# Editing a nanobody against ribosomal protein bS6

A glutamate sits among hydrophobic side chains on the strands of bacterial bS6, a protein of the small ribosomal subunit. This surface and its neighbouring loops form the site for a designed nanobody.

Target sequence: MRKYELMLILNPELGDAGAATLLAEVKTELEAVGTKIDKEDIWGVKDLAYKINNSKTGYYVLFNLSLEKGDFFAVTNHFNLKKDIWRNMFVRLED

Starting nanobody: EVQLVESGGGLVQAGGSLRLSCVASGIDVELVYMAWYRQPPGNERDWVATIFGDYIRYADSVKGRFTVSRDNAKNTLYLQMNSLEPEDTATYYCWDFEHQIWGQGTLVTVSS

Co-folded model of the target and the binder:
């Protein structure tokens, strides 16, 4: 079972309720490709080092994930199409 | 304009130490999710460590030997590498998640 971190920056204007709705979609897509969600760590609204979409803040979420087979290529493509997911990055941790 | 410049690489004997620097411009390193990666010769980039605020994580292969730190006054991220092994030979890169940019890399060669 391979371990990953997924860091997201979401549109902070969503608020906690809007972020929760978007994260439900994110979790559904992760599970659809066989991902086990080991931890969801909501960091909330944080200052950005530079503006994204003319905003000085972003809504940060960290996932710890496990995947036995495959990769996140298709999921990354879907996340890149979601206007309220401003940044996403999967980091493969060592086994 | 965001730029990351790594330095401090070189040739070192096994068991030795090096400190790598990543000097940033155009961002505050204190406010940025940053990471160190390394690319061994002929291999893919591997994650080494992450730092964001008080959040710090290390790859298991370097845990206890490598330490990430920052100097906010110099806007610099450091990677202190101790107890180096030949398997640590790689080009080391710093990464800025928000801008999705890499530095140019700095080569570390560990001889046996």
């Amino acid at each position: 079972m391979r371990k990953y971190e997924l860091m997201l920056i979401l549109n902070p204007e969503l608020g906690d309720a809007g972020a929760a709705t978007l994260l439900a979609e994110v979790k559904t897509e992760l599970e659809a490709v066989g991902t086990k969600i080991d931890k969801e760590d909501i960091w909330g609204v944080k200052d950005l080092a530079y503006k994204i979409n003319n905003s000085k803040t972003g809504y940060y979420v960290l996932f710890n994930l496990s995947l036995e087979k495959g990769d996140f290529f298709a999921v990354t493509n879907h996340f890149n199409l979601k206007k309220d997911i401003w940044r996403n990055m999967f980091v493969r941790l060592e086994d | 304009e965001v730029q990351l410049v790594e330095s401090g690489g070189g040739l070192v004997q096994a068991g030795g130490s090096l400190r790598l620097s990543c000097v940033a411009s155009g961002i505050d390193v204190e406010l940025v999710y940053m990471a160190w990666y390394r690319q061994p010769p002929g291999n893919e980039r591997d994650w080494v460590a992450t730092i964001f605020g008080d959040y710090i994580r290390y790859a298991d292969s370097v845990k206890g030997r490598f330490t990430v730190s920052r100097d906010n006054a110099k806007n610099t991220l450091y990677l202190q590498m101790n107890s180096l092994e030949p398997e640590d030979t790689a080009t080391y890169y710093c990464w800025d998640f928000e801008h999705q940019i890499w530095g140019q890399g700095t080569l570390v060669t560990v001889s046996s």

Nothing here is measured in a lab: both the structures and the effect of each edit are computed. Numbering runs sequentially along each chain and follows no antibody scheme. Each mutant is made from the current lead and compared with it.

## Phe97Val

Q: The binder's Phe97, in CDR3, lies against target Met7, Ile9, Arg87, Asn88 and Met89. What does a smaller valine do?

A: Computed binding goes up, and this mutant becomes the current lead. The nanobody shifts, setting Val97 and Tyr33 against target Met89 and Val91, while its Tyr37 hydrogen-bonds to the backbone of target Arg92. Some packing on target Ala49 is lost, but removing the ring may allow a better overall fit.

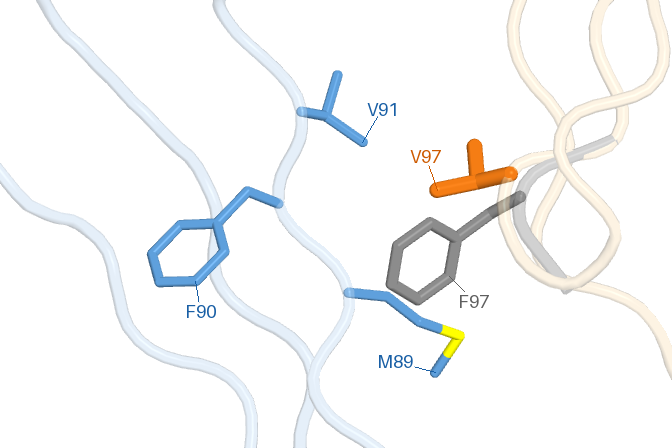
Phe97Val near target Met89, Phe90 and Val91, with the old binder laid onto the new pose (old side chain gray, new orange, target residues blue). Only one of the repeated predictions is pictured each time, with dashes for its possible hydrogen bonds; a bond that most other predictions lack is treated as absent in the text.

## Leu31Ile

Q: In CDR1, Leu31 rests on target Ala49. Does its isomer isoleucine change anything?

A: The edit is predicted to be tolerated without gain, and is not kept. Ile31 makes the same contact, which probably explains the tie.

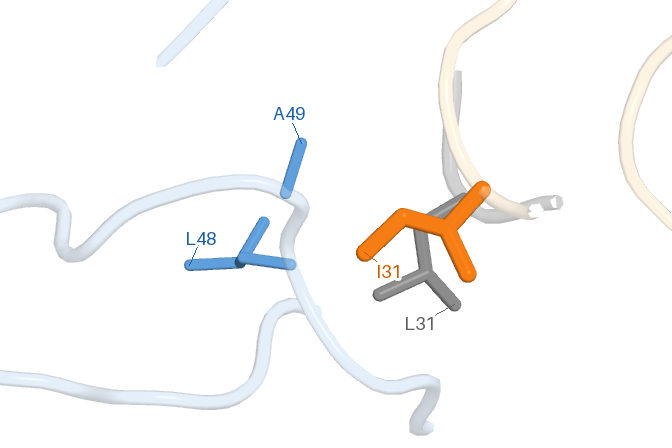
Leu31Ile beside target Leu48 and Ala49.

## Val32Trp and Arg57Lys

Q: Val32 in CDR1 grazes target Ala49, while Arg57 in CDR2 forms a salt bridge with target Glu5 and a hydrogen bond with Asn64. How do tryptophan and lysine fare in their places?

A: The pair is predicted to be advantageous, and both edits carry forward. Trp32 covers target Ala49 and Tyr50, whereas Lys57 only brushes the target. The added packing may outweigh the lost polar bonds, but neither edit can be credited alone.

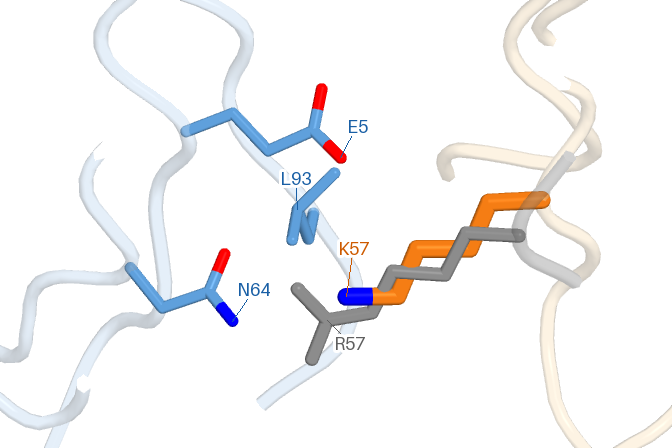
Arg57Lys with target Glu5, Asn64 and Leu93.

## Phe52Val

Q: Phe52 in CDR2 nestles against target Met7, Trp43 and Tyr60. What happens with valine?

A: Computed binding falls sharply, and the current lead stays. The mutant cannot be placed reliably on the target. Valine is probably too short to fill this largely aromatic patch.

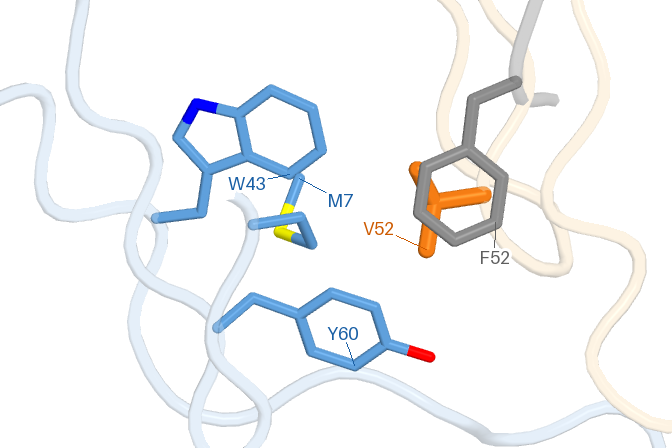
Phe52Val with target Met7, Trp43 and Tyr60.

## Trp95Gly

Q: Trp95 in CDR3 leans on target Val91. What if glycine replaces it?

A: This is predicted to be very damaging and is dropped. Gly95 makes no stable contact, and binder Tyr37 loses its bond to target Arg92. The indole likely supports the surrounding interface as well as packing directly.

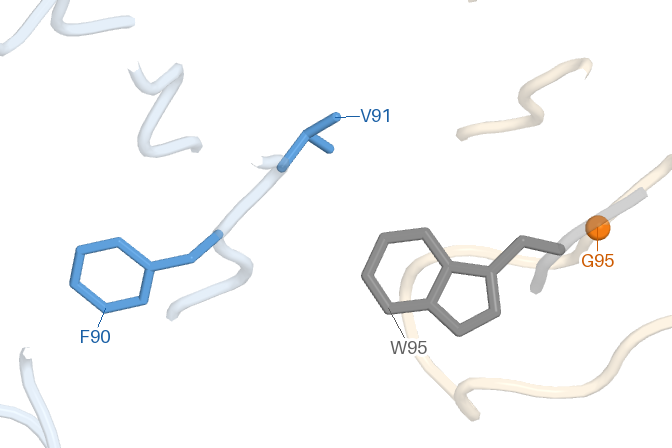
Trp95Gly near target Phe90 and Val91.

## Thr50Arg

Q: Thr50 in CDR2 is just within reach of target Glu5, Val91 and Leu93. How does a long, positive arginine fare?

A: Computed binding goes far down, so threonine stays. No dependable pose emerges. Arginine could in principle pair with the glutamate, but there may be no room for it.

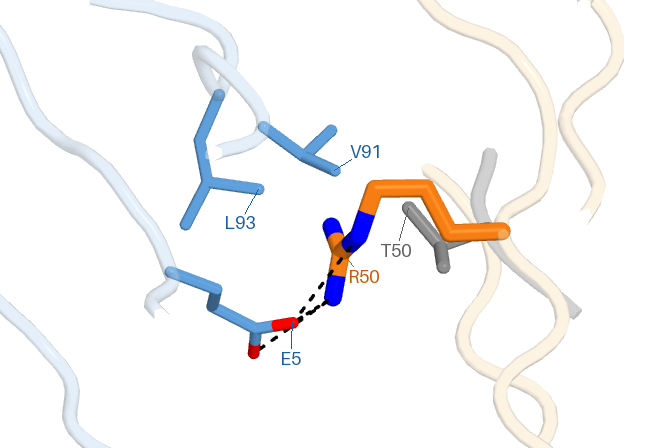
Thr50Arg with target Glu5, Val91 and Leu93.

## Trp32Thr and Tyr33Leu

Q: In CDR1, Trp32 covers target Ala49 and Tyr50, while Tyr33 hydrogen-bonds to target Glu5 and contacts Met7, Met89 and Val91. What follows from threonine and leucine?

A: A large drop in computed binding rules out the pair. Thr32 only skims target Ala49, and Leu33 keeps the two methionines but loses target Glu5 and Val91. Either missing ring could be responsible.

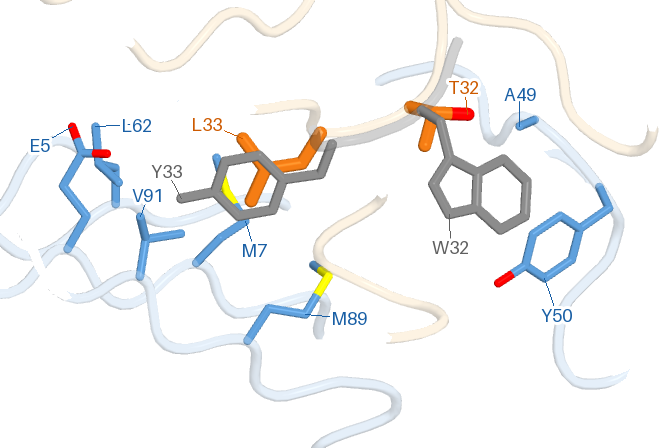
Trp32Thr and Tyr33Leu with target Glu5, Met7, Ala49, Tyr50, Met89 and Val91.

## Ala59Arg and Glu98Lys

Q: Ala59 in CDR2 lightly touches target Glu94. Glu98 in CDR3 forms a salt bridge with target Arg87, hydrogen-bonds to Tyr50 and lies against Met89. What if both binder positions turn positive?

A: The combination is predicted to be severely damaging and is discarded. Its placement is uncertain. Lys98 plausibly repels target Arg87, although Arg59 may contribute.

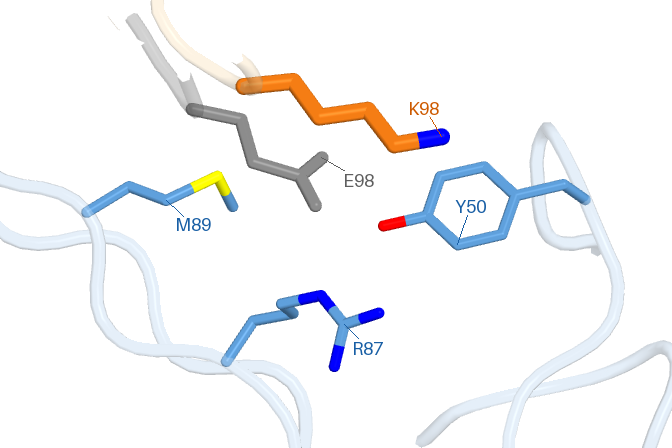
Glu98Lys, laid onto the earlier design's pose, with target Tyr50, Arg87 and Met89.

## Tyr55Trp

Q: Tyr55 in CDR2 hydrogen-bonds to target Glu5 and sits against Trp43 and Leu62. What does a larger aromatic do?

A: Computed binding drops steeply, and tyrosine remains. Trp55 keeps the hydrophobic partners, but neither it nor binder Tyr33 bonds to target Glu5. A new salt bridge from binder Lys57 to that glutamate apparently cannot compensate.

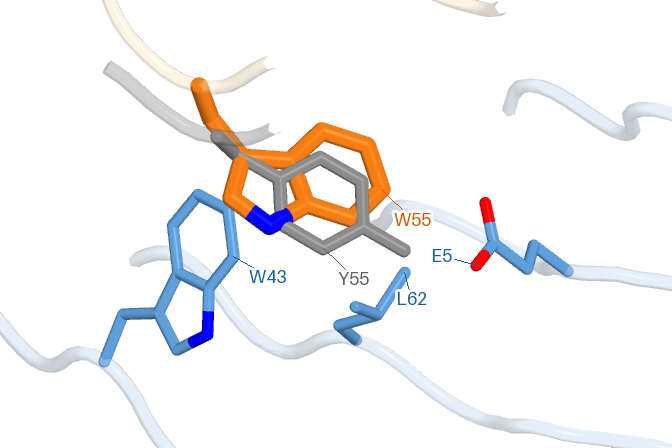
Tyr55Trp with target Glu5, Trp43 and Leu62.

## Leu31Val

Q: Binder Leu31 still rests on target Ala49. How does the shorter valine compare?

A: Computed binding rises, and Val31 joins the current lead. It touches the same alanine, so the contacts do not explain the gain.

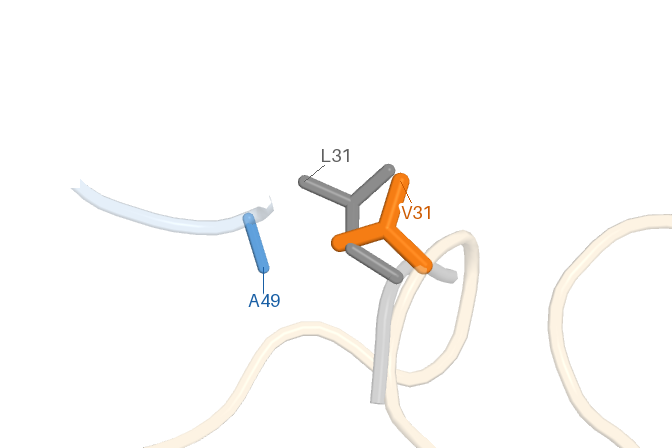
Leu31Val beside target Ala49.

## Tyr55Ala and Glu98Val

Q: Binder Tyr55 bonds to target Glu5, and binder Glu98 to target Tyr50 and Arg87. What comes of small nonpolar replacements?

A: They are predicted to be highly damaging together, and neither is kept. No trustworthy pose results. Neither side chain can make those polar bonds, a likely cause, though their shares cannot be separated.

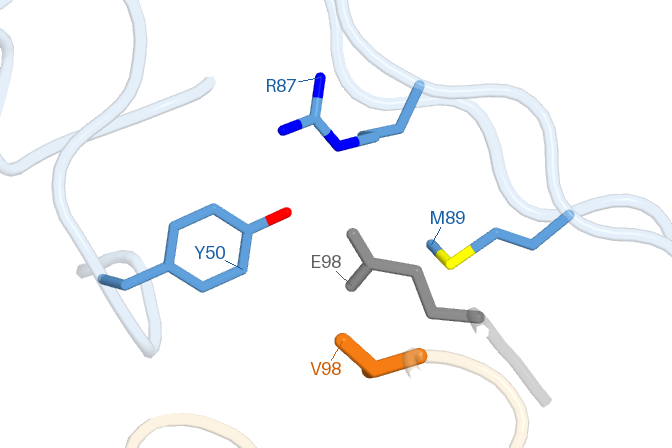
Glu98Val, laid onto the earlier design's pose, with target Tyr50, Arg87 and Met89.

## Trp32Val and Val97Leu

Q: Binder Trp32 lies on target Ala49 and Tyr50, and binder Val97 on target Val91. What if the first returns to valine and the second grows to leucine?

A: Computed binding plunges, leaving the current lead unchanged. The mutant has no reliable placement. Lost loop packing, crowding by leucine, or both could be at work.

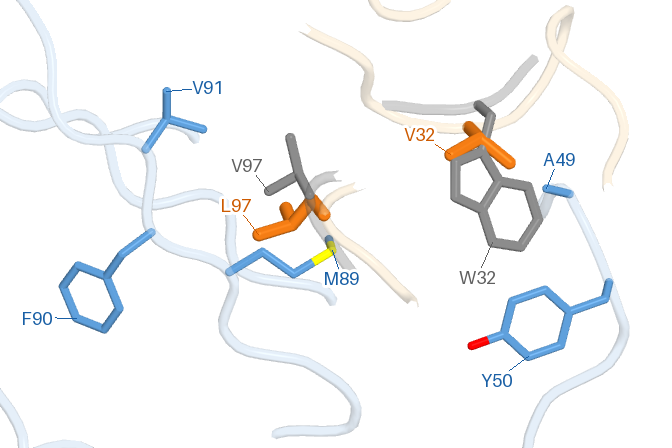
Trp32Val and Val97Leu, laid onto the earlier design's pose, with target Ala49, Tyr50, Met89 and Val91.

## Ala59Lys

Q: Binder Ala59 scarcely reaches target Glu94. What does lysine bring?

A: Computed binding goes down, so alanine stays. Lys59 does form a salt bridge with target Glu94, but the binder's framework Trp47 loses its contact there. An ion pair, costly to strip of water, may be worth less than that packing.

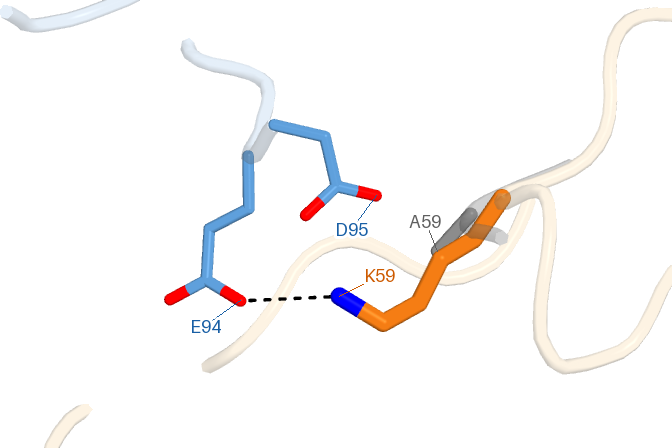
Ala59Lys near target Glu94 and Asp95.

## Tyr55Gly

Q: Binder Tyr55 engages target Glu5, Trp43 and Leu62. How does glycine fare?

A: The predicted damage is large, and the edit is rejected. No pose can be assigned with confidence. Glycine offers neither ring nor hydroxyl and may also loosen CDR2.

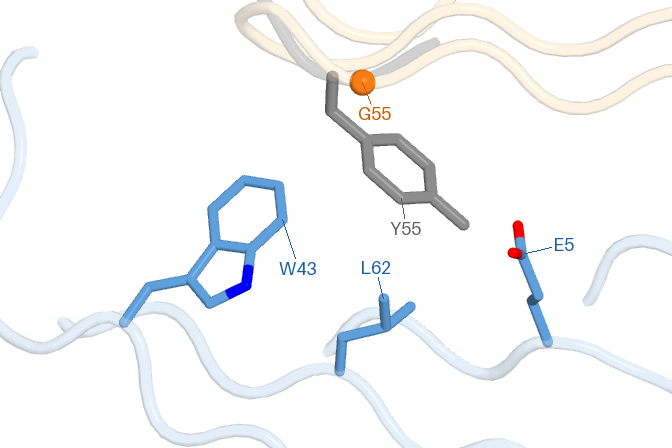
Tyr55Gly with target Glu5, Trp43 and Leu62.

## Tyr33Phe

Q: Binder Tyr33 bonds to target Glu5 and lies on Met7, Met89 and Val91. What happens without its hydroxyl?

A: Computed binding goes down greatly, and tyrosine is retained. Phe33 keeps the packing but loses the bond, while binder Thr50 gains one to target Glu5. Binder Trp95 and Glu98 part from target Val91 and Tyr50 respectively, suggesting that the hydroxyl helps align the wider interface.

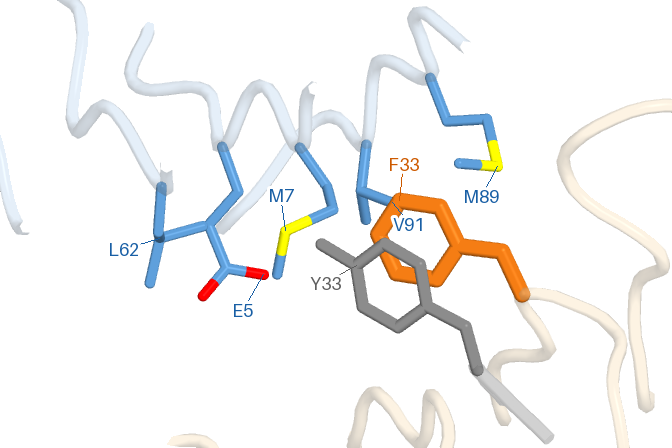
Tyr33Phe with target Glu5, Met7, Leu62, Met89 and Val91.

## Trp32Thr

Q: Binder Trp32 spans target Ala49 and Tyr50. What does threonine do on its own?

A: It is predicted to be very damaging and is set aside. Thr32 holds no lasting contact, which suggests that the large ring is needed to reach this loop.

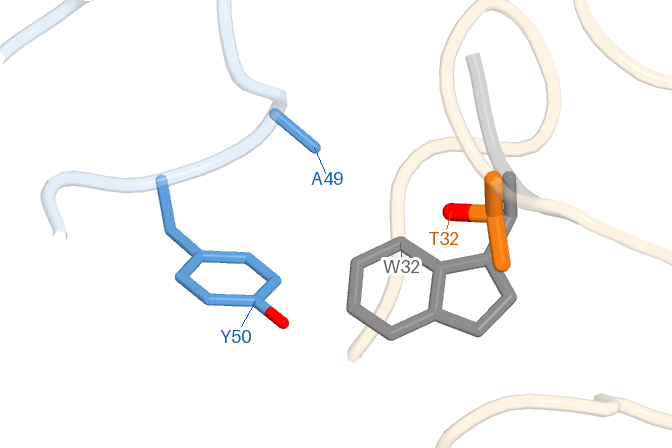
Trp32Thr beside target Ala49 and Tyr50.

## The resulting design

The best design combines Leu31Val, Val32Trp, Arg57Lys and Phe97Val. Its computed binding is far above the starting nanobody's, and its interface is predicted with confidence.

Final sequence: EVQLVESGGGLVQAGGSLRLSCVASGIDVEVWYMAWYRQPPGNERDWVATIFGDYIKYADSVKGRFTVSRDNAKNTLYLQMNSLEPEDTATYYCWDVEHQIWGQGTLVTVSS

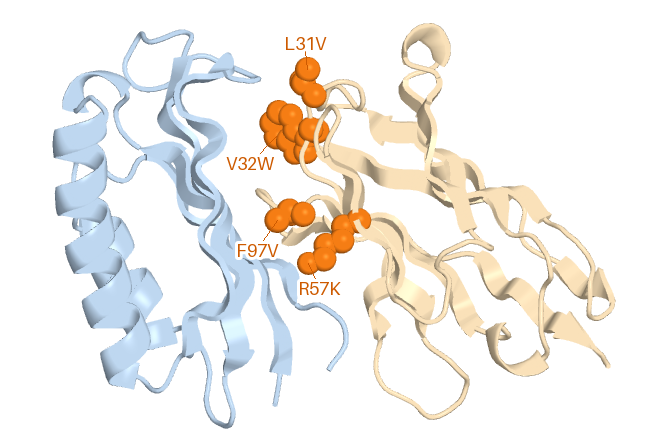
The whole final complex, with the target pale blue, the binder pale orange and side chains that differ from the start as orange spheres.

## What bS6 wants from a binder

The predictions favor tyrosines at binder positions 33 and 55, each giving a hydrogen bond to target Glu5 while its ring covers hydrophobic neighbours. They also favor large aromatics elsewhere: Phe52 against target Met7, Trp43 and Tyr60, Trp95 on target Val91, and Trp32 on the target's Ala49–Tyr50 loop. Compact valines are preferred at binder positions 31 and 97. Binder Glu98 appears well matched to target Arg87 and Tyr50, though it changes only in paired edits.

The predictions argue against shrinking those aromatics, swapping either tyrosine for a ring without a hydroxyl, or placing long positive side chains at binder positions 50 and 59. A new salt bridge does not by itself mean better computed binding.